Scientist: One arginine on this target's binding face catches my eye, because it shares its helices with several aspartates and a patch of greasy side chains. The target is a recombinase family protein from unclassified Streptomyces, and the binder is an antibody Fv.

Target: MKPLIYGYMRLFSDVTDQQVYATEQEMRRFAQAAGFQLAAVFHDVESGSHEAFYELGVALRRADAHDVVLPSLPHLSTNDVLQDALLDCLEDRFQAQVHVLATPATQDNLSPADKR

Starting binder, heavy-chain then light-chain: VH: QVQLQQSDAELVKPGASVKISCKASGYSFNFNLIHWVKQKPEQGLEWIGYILPAFDSTKYNEKFKGKATLTADKSSSTAYMQLNSLTSEDSAVYFCKMTPPDYWGQGTTLTVSS VL: DIVMTQSQKFMSTSLGNRVSVTCKASQNVGKRVAWFQQKPGQSPKTLIYSASTRLSGVPDRFTGSGSGTDFTLTINNVQSEDLAEYFCQQYGRSPYTFGGGTKLEIK

Predicted starting complex, target first:
């Protein structure tokens, strides 16, 4: 029985359906290669709330799952401190390991969507 | 727009505890960080910690572990900081700050006097 | 803890001048530095985050620069309302430490 992994991504403005599908396929390939079953992918909107992130937490708890895959850290938040806080929440409160598909070109660079 | 209203100034005796409130209005509370900052006139600003209300997730400056406890009440959009075992070194102005984006409370003056 | 050093505690200038407030981190913090303005008797106001990004509503005459360990807040065309104390803060590693402050006097 393969352990479950959940995907999480944010739909930034200008993202296309093909790009979303491609990202989900990358998550599926990662899961297969790492020995996980990809249970679901949660999506938040670019400038919306973290409603899907909240539901990810519910799903992790309900399924007793301990693995999450993201395309990159800015999908959690483009604000650096909030991004770190959400990572800490996944790791400490939900006891989940966070897997990142792509490394941003620089994690210290200012994102155009960063709103502090 | 967004406003953070902190509780009134406190005058307390050494050894007591105090609970300072920070009420947010105008925006979503749950997924914004609430930071707490201590300011003494001669020692500047010190970061105490933050809370993420959605999950009661906290991070503390190690210097303030055991001194400060951060909590939040999502139904009232209010963050709290409890300070324990007060001494004269705890006399300061305490600010809350909600981020992102940054909004500062007006500050709460705590005076610990024997 | 990462120490943030503002080597000048006081700066004096005249209206319309350009001033630069400096801040040094004891370790590399990338661009994770914020700048705050605090007027007497008031709470701090965030001016700059990510070393160089102004918050909405902050006048263009405030600019931030730097990366790594050396950071500068530059105030162009100083106005009378800029009389305040200025603090840097790093948020690259907890605890998120502040500089000691620089008081800007206008005369």
């Amino acid at each position: 029985m393969k352990p479950l992994i959940y995907g999480y991504m944010r739909l930034f403005s200008d993202v296309t359906d093909q790009q979303v599908y491609a990202t989900e396929q990358e998550m599926r390939r990662f899961a297969q290669a790492a020995g996980f079953q990809l249970a679901a992918v949660f999506h938040d909107v670019e400038s919306g709330s973290h409603e899907a992130f909240y539901e990810l937490g519910v799903a992790l708890r309900r399924a007793d799952a301990h693995d999450v895959v993201l395309p990159s850290l800015p999908h959690l938040s483009t604000n650096d401190v909030l991004q770190d806080a959400l990572l800490d929440c996944l790791e400490d409160r939900f006891q989940a390991q966070v897997h990142v598909l792509a490394t941003p070109a620089t994690q210290d660079n200012l994102s155009p969507a960063d709103k502090r | 727009q967004v406003q953070l209203q902190q509780s009134d100034a406190e005058l307390v005796k050494p050894g007591a505890s105090v609970k300072i409130s920070c009420k947010a209005s105008g925006y979503s509370f749950n997924f914004n960080l609430i930071h707490w900052v201590k300011q003494k006139p001669e020692q500047g600003l010190e970061w105490i910690g933050y809370i993420l209300p959605a999950f009661d997730s906290t991070k503390y400056n190690e210097k303030f572990k055991g001194k400060a406890t951060l909590t939040a009440d999502k139904s009232s959009s209010t963050a709290y900081m409890q300070l324990n075992s007060l001494t004269s070194e705890d006399s300061a102005v305490y600010f809350c700050k909600m981020t992102p984006p940054d909004y500062w409370g007006q500050g709460t003056t705590l005076t610990v006097s024997s | 803890d990462i120490v943030m050093t503002q080597s000048q505690k006081f700066m004096s200038t005249s209206l319309g001048n350009r001033v630069s407030v400096t801040c040094k981190a004891s370790q590399n913090v990338g661009k994770r530095v914020a700048w705050f303005q605090q007027k007497p008797g008031q709470s701090p106001k965030t001016l700059i985050y990510s070393a160089s990004t102004r918050l909405s509503g902050v006048p263009d005459r405030f600019t931030g620069s730097g990366s790594g360990t050396d950071f500068t807040l530059t105030i162009n065309n100083v106005q009378s309302e800029d009389l305040a104390e200025y603090f840097c803060q790093q948020y690259g590693r907890s605890p998120y430490t502040f500089g000691g402050g620089t008081k800007l006097e206008i005369k």

Numbers run sequentially along each chain as shown, not by an antibody scheme. What holds the two together at the start?

Colleague: First, a caution: every structure and every binding result we discuss is computed, and none has been measured. In the starting model, the arginine is target Arg93, and the backbone of heavy-chain Phe55 hydrogen-bonds to it. The Phe55 ring lies against target Phe53, Tyr54, Cys89, Arg93 and Phe94. Heavy-chain Phe31 meets target His50 and Tyr54, while heavy-chain Leu33 sits on target Val81, Leu82 and Ala85. Charge pairs frame this: heavy-chain Lys59 with target Asp88, and light-chain Arg32 with target Asp80 and Asp84.

Scientist: Start with a design carrying heavy-chain Tyr50Phe and Leu52Phe. Tyr50 touches target Val81 and Ala85, and Leu52 only grazes Leu82, Ala85 and Leu86. Should I prioritize this pair when choosing which binders to make?

Colleague: No, deprioritize it; predicted binding falls sharply, and the start remains the current lead. Phe50 keeps only a faint touch on target Ala85, while Phe52 presses against Leu86. The modelled binder also shifts on the target, and light-chain Arg32 loses some of its contact with Asp80. The larger ring at 52 may fit poorly, but this design can't separate the two edits.

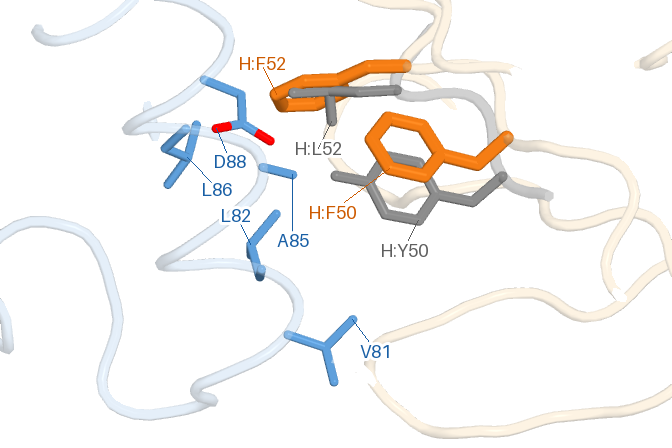
Close-up of heavy-chain Leu52Phe and Tyr50Phe, with old side chains gray, new ones orange, and target Val81, Leu82, Ala85, Leu86 and Asp88 blue. Dashes in these pictures mark polar contacts in a single prediction; the text counts only contacts that most of the models share.

Scientist: Next, heavy-chain Ser57His with light-chain Tyr91His. Ser57 has slight contact with target Cys89 and Arg93, and light-chain Tyr91 rests on Val81. What happens to binding in this variant?

Colleague: It likely goes up, so this becomes the current lead and both edits carry forward. His57 now hydrogen-bonds to target Asp88 and also touches Cys89, while light-chain His91 stays on Val81. The binder shifts again, bringing heavy-chain Lys59 into closer contact with Asp88. A larger, polar side chain plausibly suits the acidic spot near 57, though the two edits share the credit.

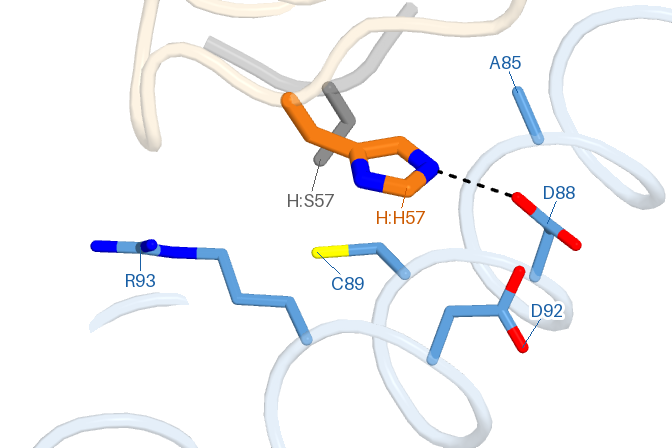
Close-up of heavy-chain Ser57His near target Ala85, Asp88, Cys89, Asp92 and Arg93.

Scientist: On that lead, take heavy-chain His57Tyr and Pro100Met. His57 has the Asp88 hydrogen bond and the Cys89 contact; Pro100 covers target Asn79 and Leu82. True or false: this pair would cost the binder some of its predicted binding?

Colleague: False; predicted binding is retained at about the same level, and the current lead stays. Tyr57 reaches further, touching target Asp88, Cys89, Asp92 and Arg93 and hydrogen-bonding to Asp92 instead of Asp88. Met100 keeps both of proline's neighbors. The contacts don't show why the wider reach at 57 brings no expected gain.

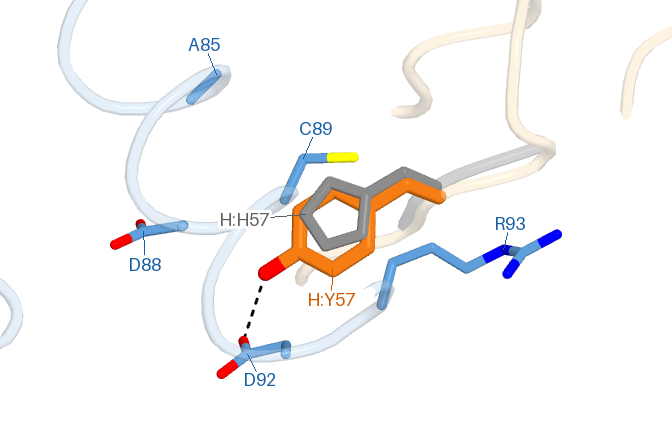
Close-up of heavy-chain His57Tyr near target Ala85, Asp88, Cys89, Asp92 and Arg93.

Scientist: Quick q: do heavy-chain Leu33Met and light-chain Tyr49Thr make the binder bind better? Leu33 sits on target Val81, Leu82 and Ala85, and light-chain Tyr49 just brushes Asn79.

Colleague: No, predicted binding stays about the same, and the current lead is unchanged. Met33 touches the same three target residues, probably because it is also hydrophobic and of similar size. Light-chain Thr49 has no lasting contact, so little is given up there. Heavy-chain Lys59 also loses its closer contact with Asp88, at no visible cost in the prediction.

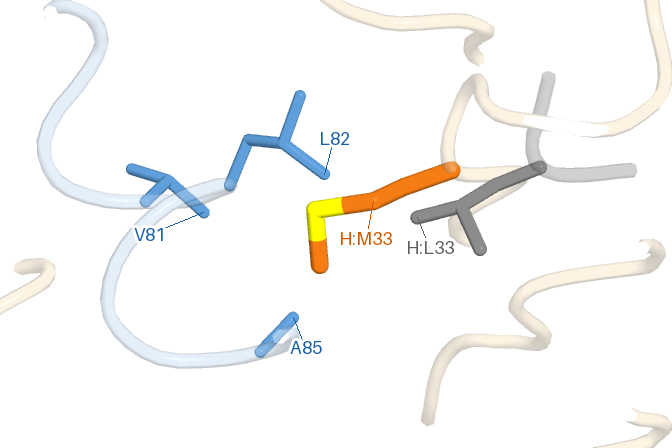
Close-up of heavy-chain Leu33Met near target Val81, Leu82 and Ala85.

Scientist: I'd be grateful to learn whether a design with heavy-chain Leu52Phe and Pro100Ile is expected to keep, gain or lose binding. In the lead, Leu52 lightly meets target Leu86 and Cys89, and Pro100 covers Asn79 and Leu82.

Colleague: It is likely to lose binding, by a large margin, so the current lead holds. Ile100 keeps both proline contacts, and Phe52 again lies against target Leu86. This is a second poor prediction containing Leu52Phe, which makes the added bulk at 52 a suspect. Pro100Ile is not cleared by this design, though.

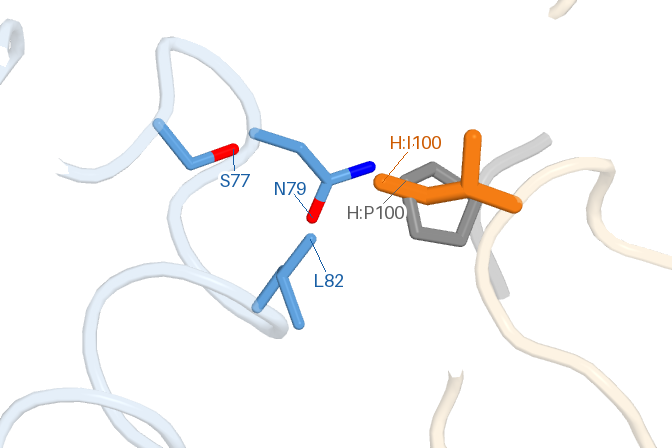
Close-up of heavy-chain Pro100Ile near target Ser77, Asn79 and Leu82.

Scientist: Now heavy-chain Phe31Ile with Leu33Phe. Phe31 touches target His50, Phe53 and Tyr54, and Leu33 has Val81, Leu82 and Ala85. Should I prioritize this one?

Colleague: No, deprioritize it; predicted binding drops steeply, and the current lead stays. Ile31 keeps His50 and Phe53 and finds Leu86, but loses target Tyr54. Phe33 loses Val81. Light-chain Tyr49 gains contact with Asn79, which evidently isn't enough. Giving up an aromatic ring beside aromatic neighbors may hurt, but position 33 changes too, so the blame is shared.

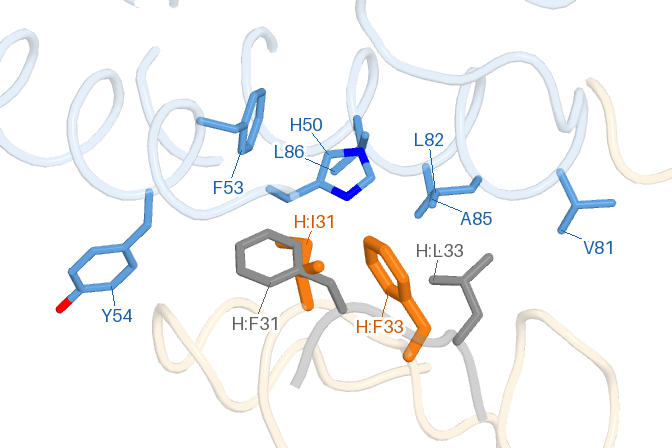
Close-up of heavy-chain Phe31Ile and Leu33Phe near target His50, Phe53, Tyr54, Val81, Leu82, Ala85 and Leu86.

Scientist: What happens to binding with heavy-chain Phe31Leu and Leu33Ile? The old contacts are the same: Phe31 on target His50, Phe53 and Tyr54, and Leu33 on Val81, Leu82 and Ala85.

Colleague: It likely goes down, and a long way; the current lead is kept. Leu31 holds His50 and turns to target Leu82 and Leu86, losing both Phe53 and Tyr54. Ile33 keeps all of leucine's contacts. Elsewhere, heavy-chain Phe55 loses Phe94, and His57 loses its hydrogen bond to Asp88. The lost aromatic contacts at 31 are the likelier problem, but Ile33 isn't excluded.

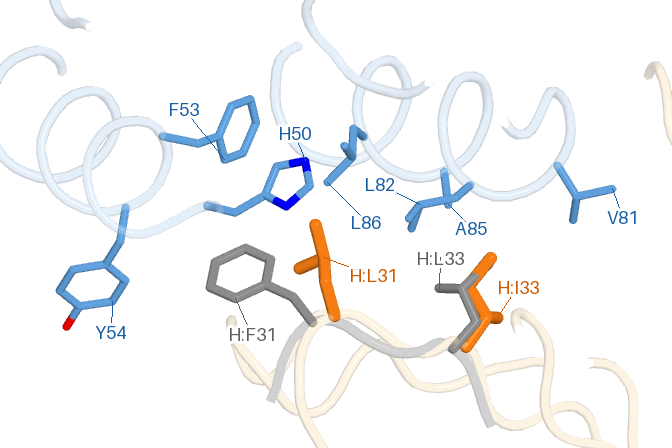
Close-up of heavy-chain Phe31Leu and Leu33Ile near target His50, Phe53, Tyr54, Val81, Leu82, Ala85 and Leu86.

Scientist: True or false: heavy-chain Leu33Met plus Phe55Ile would cost the binder some of its predicted binding? Leu33 has its usual three contacts. Phe55 touches target Phe53, Tyr54, Cys89, Arg93 and Phe94, and its backbone hydrogen-bonds to Arg93.

Colleague: True, binding is predicted to be lost, a plain drop, and the current lead remains. Met33 again keeps its contacts. Ile55 retains target Tyr54, Cys89 and the backbone bond to Arg93, but loses Phe53, Phe94 and the side-chain contact with Arg93. Since Leu33Met holds level in an earlier design, Phe55Ile is the likelier cause: a smaller, non-aromatic side chain covers less.

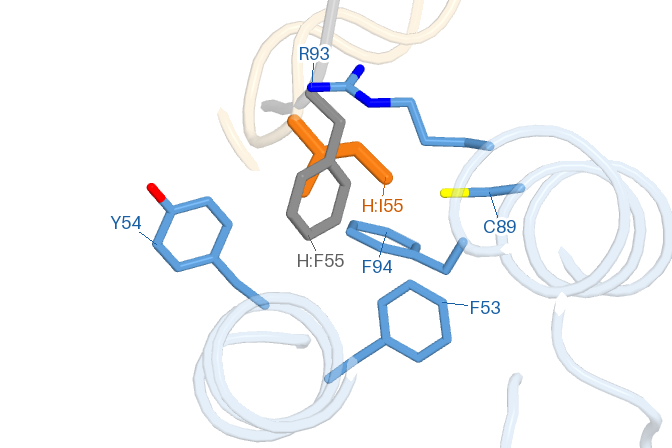
Close-up of heavy-chain Phe55Ile near target Phe53, Tyr54, Cys89, Arg93 and Phe94.

Scientist: Quick q: do heavy-chain Phe31Met and light-chain His91Gln improve binding? Phe31 meets target His50, Phe53 and Tyr54, and light-chain His91 meets Val81.

Colleague: No, predicted binding stays about the same, and the current lead stands. Met31 keeps His50 and Phe53 but gives up Tyr54; light-chain Gln91 stays on Val81. Heavy-chain Tyr50 and light-chain Tyr96 both gain Val81, while hydrogen bonds to Asp88 and Asp80 disappear. Methionine's long hydrophobic side chain may partly stand in for the ring.

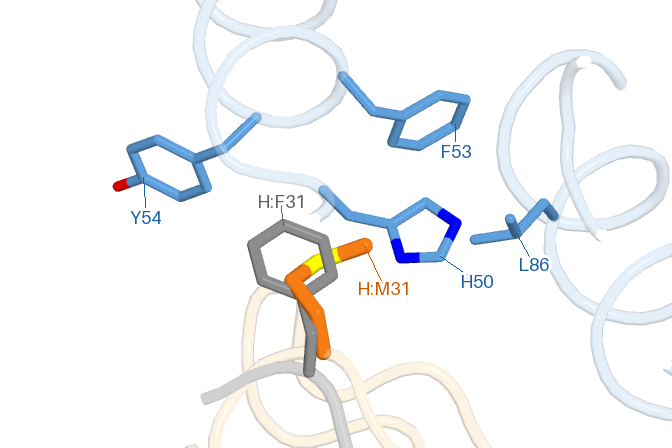
Close-up of heavy-chain Phe31Met near target His50, Phe53, Tyr54 and Leu86.

Scientist: I'd like to know whether heavy-chain Phe31Tyr with Pro100Gln is expected to keep, gain or lose binding. Phe31 has target His50, Phe53 and Tyr54; Pro100 has Asn79 and Leu82.

Colleague: It is likely to lose binding, and heavily, so the current lead is untouched. Tyr31 holds only target His50, and Gln100 holds only Asn79. Both edits add polarity where the old residues have hydrophobic neighbors, which may be the trouble. The design can't say which edit matters more.

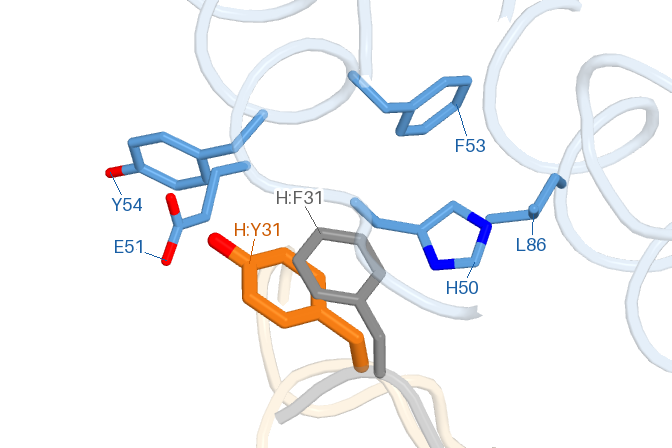
Close-up of heavy-chain Phe31Tyr near target His50, Glu51, Phe53, Tyr54 and Leu86.

Scientist: Should I prioritize heavy-chain Phe31Val with Ala54Ser? Phe31's contacts are as before, and Ala54 makes a slight touch on target Tyr54.

Colleague: No, deprioritize it; predicted binding falls, and the current lead stays. Val31 keeps His50 and picks up Leu82 but misses target Phe53 and Tyr54. Ser54 makes the same slight touch as alanine. The small side chain at 31 probably leaves the aromatic pair uncovered, though Ala54Ser isn't tested apart from it.

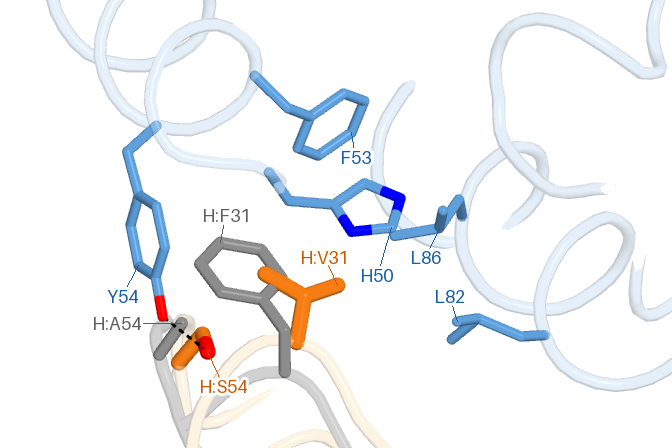
Close-up of heavy-chain Phe31Val and Ala54Ser near target His50, Phe53, Tyr54, Leu82 and Leu86.

Scientist: What happens to binding with heavy-chain Ala54Val and His57Asn? Ala54 grazes target Tyr54, while His57 bonds to Asp88 and touches Cys89.

Colleague: It likely stays put, so the current lead isn't replaced. Val54 makes fuller contact with target Tyr54, whereas Asn57 keeps Cys89 but loses Asp88. Other contacts come and go, with Val81 gaining neighbors and Ala85 losing heavy-chain Leu33. The valine's extra hydrophobic contact may offset the loss at 57, but that's only a guess.

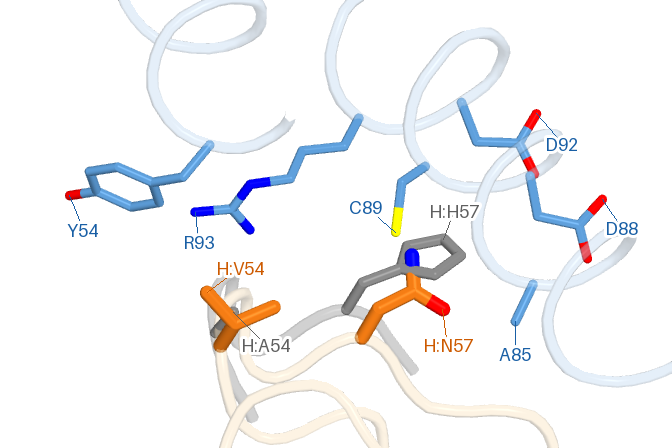
Close-up of heavy-chain His57Asn and Ala54Val near target Tyr54, Ala85, Asp88, Cys89, Asp92 and Arg93.

Scientist: True or false: heavy-chain Tyr50Asp plus light-chain His91Tyr would cost predicted binding? In the lead, heavy-chain Tyr50 touches target Ala85 and light-chain His91 touches Val81. The second edit restores the starting residue.

Colleague: False; binding is predicted to hold at about the same level, and the current lead continues. Heavy-chain Asp50 has no lasting contact with the target. Light-chain Tyr91 keeps Val81 and adds a hydrogen bond to Asp80. That new bond may compensate for the contact lost at 50, but the pair can't prove it.

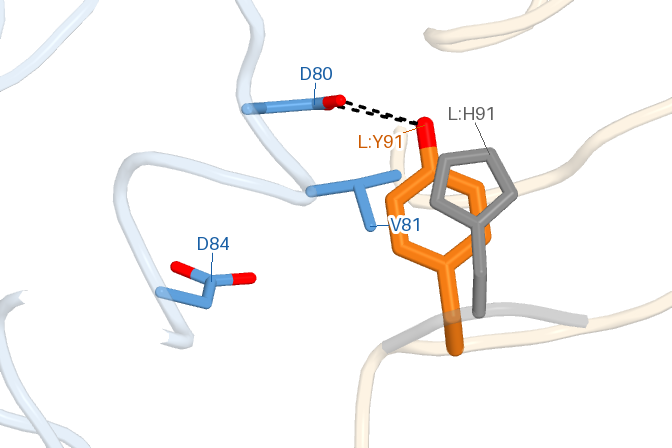
Close-up of light-chain His91Tyr near target Asp80, Val81 and Asp84.

Scientist: Quick q: do heavy-chain Pro100Ile and light-chain Ser50Tyr make binding better? Pro100 covers target Asn79 and Leu82, and light-chain Ser50 hydrogen-bonds to Asp80.

Colleague: No, predicted binding stays about the same, and the current lead remains. Ile100 keeps Asn79 but loses Leu82, and light-chain Tyr50 touches nothing steadily. The backbone of heavy-chain Asp56 gains a hydrogen bond to target Arg93, while His57 loses its bond to Asp88. Because Pro100Ile is tolerated here, Leu52Phe looks more responsible for the earlier sharp drop they share.

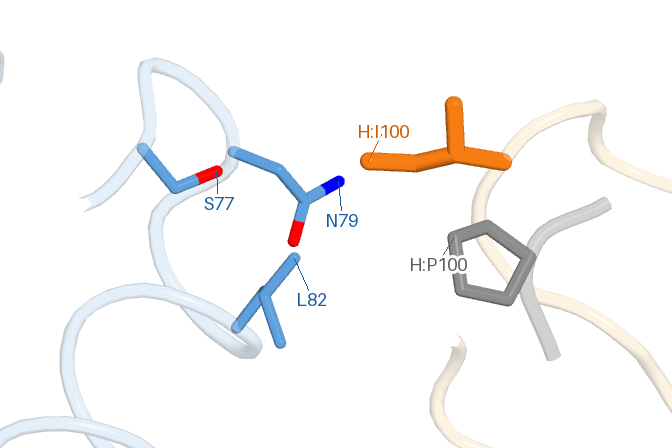
Close-up of heavy-chain Pro100Ile near target Ser77, Asn79 and Leu82.

Scientist: Is a design with heavy-chain Pro101Ala and light-chain Tyr96Phe expected to keep, gain or lose binding? In the lead, neither old residue has a lasting contact with the target.

Colleague: It is likely to gain binding. This becomes the current lead, adding both edits to heavy-chain His57 and light-chain His91. Light-chain Phe96 now rests on target Val81, while heavy-chain Ala101 still touches nothing. The backbone of heavy-chain Asp56 bonds to Arg93, though the side-chain hydrogen bonds from His57 to Asp88 and light-chain Ser50 to Asp80 are lost. A less polar ring against valine is a sensible reason, but Pro101Ala may contribute.

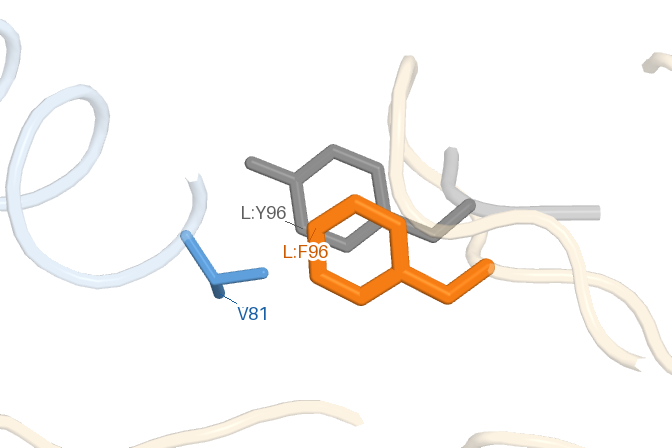
Close-up of light-chain Tyr96Phe near target Val81.

Scientist: On this new lead, should I prioritize heavy-chain Phe31Ile with Phe55Ala? Phe31 now touches target His50, Phe53, Tyr54 and Leu86. Phe55 covers Phe53, Tyr54, Cys89 and Phe94, with its backbone bond to Arg93.

Colleague: No, deprioritize it; predicted binding falls sharply, and the current lead stays. Ile31 merely skims target Gly48 and Leu82. Ala55 keeps Tyr54 and the backbone bond, but not the rest. Hydrogen bonds to Asp88 and Asp80 return without rescuing the design. Removing two large aromatic side chains together likely strips much of the hydrophobic contact.

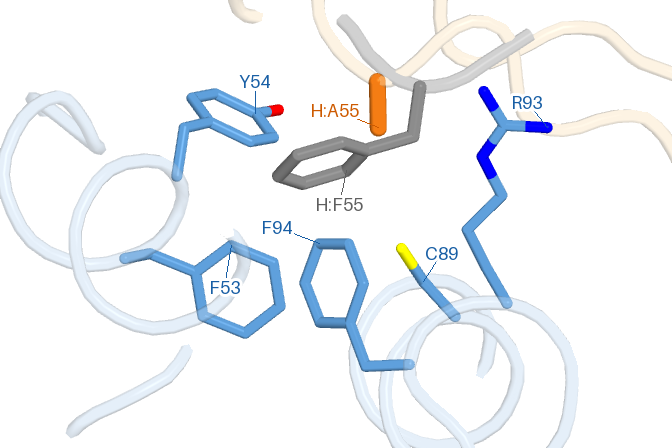
Close-up of heavy-chain Phe55Ala near target Phe53, Tyr54, Cys89, Arg93 and Phe94.

Scientist: And what happens to binding with heavy-chain Phe55Leu and light-chain Phe96Asn? Phe55's contacts are those just listed, and light-chain Phe96 rests on target Val81.

Colleague: It likely goes down by a large amount, leaving the current lead in place. Leu55 keeps target Phe53, Tyr54, Cys89 and the backbone bond, but loses Phe94. Light-chain Asn96 has no steady contact, and heavy-chain Phe31 drops Phe53, Tyr54 and Leu86. Both edits shrink a hydrophobic side chain, so either or both may be to blame.

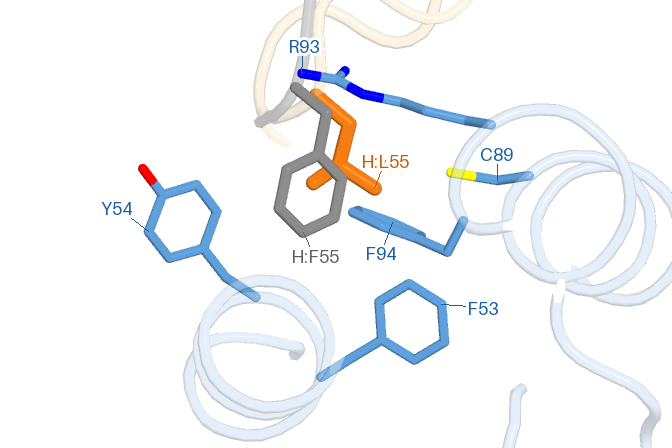
Close-up of heavy-chain Phe55Leu near target Phe53, Tyr54, Cys89, Arg93 and Phe94.

Scientist: True or false: heavy-chain Leu52Ile plus Phe55Tyr would cost predicted binding? Leu52 touches target Cys89, and Phe55 has the same contacts as before.

Colleague: True, binding is predicted to be lost, plainly though not drastically, and the current lead stands. Ile52 moves to target Ala85. Tyr55 keeps phenylalanine's neighbors, adds Arg93, and its side chain hydrogen-bonds to the backbone of Phe53. Yet heavy-chain Phe31 loses Phe53 and Leu86, which may outweigh those gains. The two edits aren't separated.

Scientist: Which design finishes as the overall best?

Colleague: The one with heavy-chain Ser57His and Pro101Ala and light-chain Tyr91His and Tyr96Phe. Its predicted binding is far better than the start's, and the model is confident of its interface.

Final binder, heavy-chain then light-chain: VH: QVQLQQSDAELVKPGASVKISCKASGYSFNFNLIHWVKQKPEQGLEWIGYILPAFDHTKYNEKFKGKATLTADKSSSTAYMQLNSLTSEDSAVYFCKMTPADYWGQGTTLTVSS VL: DIVMTQSQKFMSTSLGNRVSVTCKASQNVGKRVAWFQQKPGQSPKTLIYSASTRLSGVPDRFTGSGSGTDFTLTINNVQSEDLAEYFCQQHGRSPFTFGGGTKLEIK

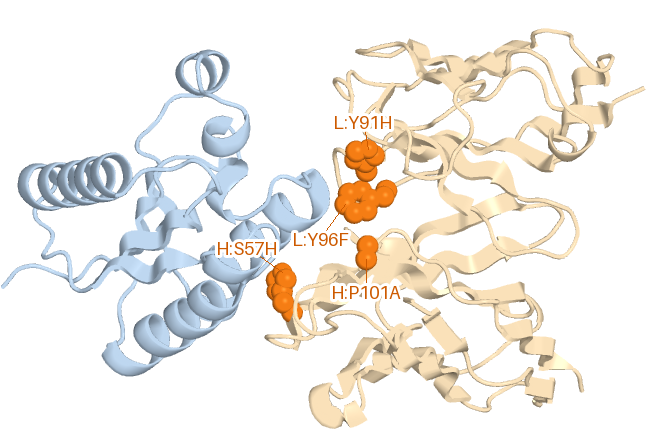
The whole final complex, with the target pale blue, the binder pale orange, and the side chains that differ from the start as orange spheres.

Scientist: So what does this target want from a binder?

Colleague: The predictions favor large hydrophobic side chains over the greasy patch, with polar and charged groups around it. Heavy-chain 31 and 55 carry much of the interface, and both favor phenylalanine beside target Phe53 and Tyr54. At 31, isoleucine, leucine, valine and tyrosine appear only in designs predicted to be weaker; methionine holds level in its one design. At 55, isoleucine, alanine, leucine and tyrosine all come with predicted losses. Most of those designs carry a second edit that could share the blame.

Scientist: And the positions around them?

Colleague: Heavy-chain 33 favors leucine or methionine over target Val81, Leu82 and Ala85; phenylalanine and isoleucine are unresolved, because 31 changes with them. At heavy-chain 52, keep leucine and avoid phenylalanine; isoleucine is doubtful. Heavy-chain 57 has room for histidine, tyrosine or asparagine near Asp88 and Cys89. Heavy-chain 100 seems to accept proline, methionine or isoleucine, while glutamine is suspect. On the light-chain, phenylalanine at 96 suits Val81 and asparagine there is a risk, while 91 tolerates histidine, glutamine or tyrosine. I'd also keep heavy-chain Lys59 opposite Asp88 and light-chain Arg32 opposite Asp80 and Asp84. Neither is edited here, but their positive charges match the target's acids. Above all, don't trade hydrophobic cover for one more hydrogen bond: several designs gain such bonds and are still predicted to bind worse.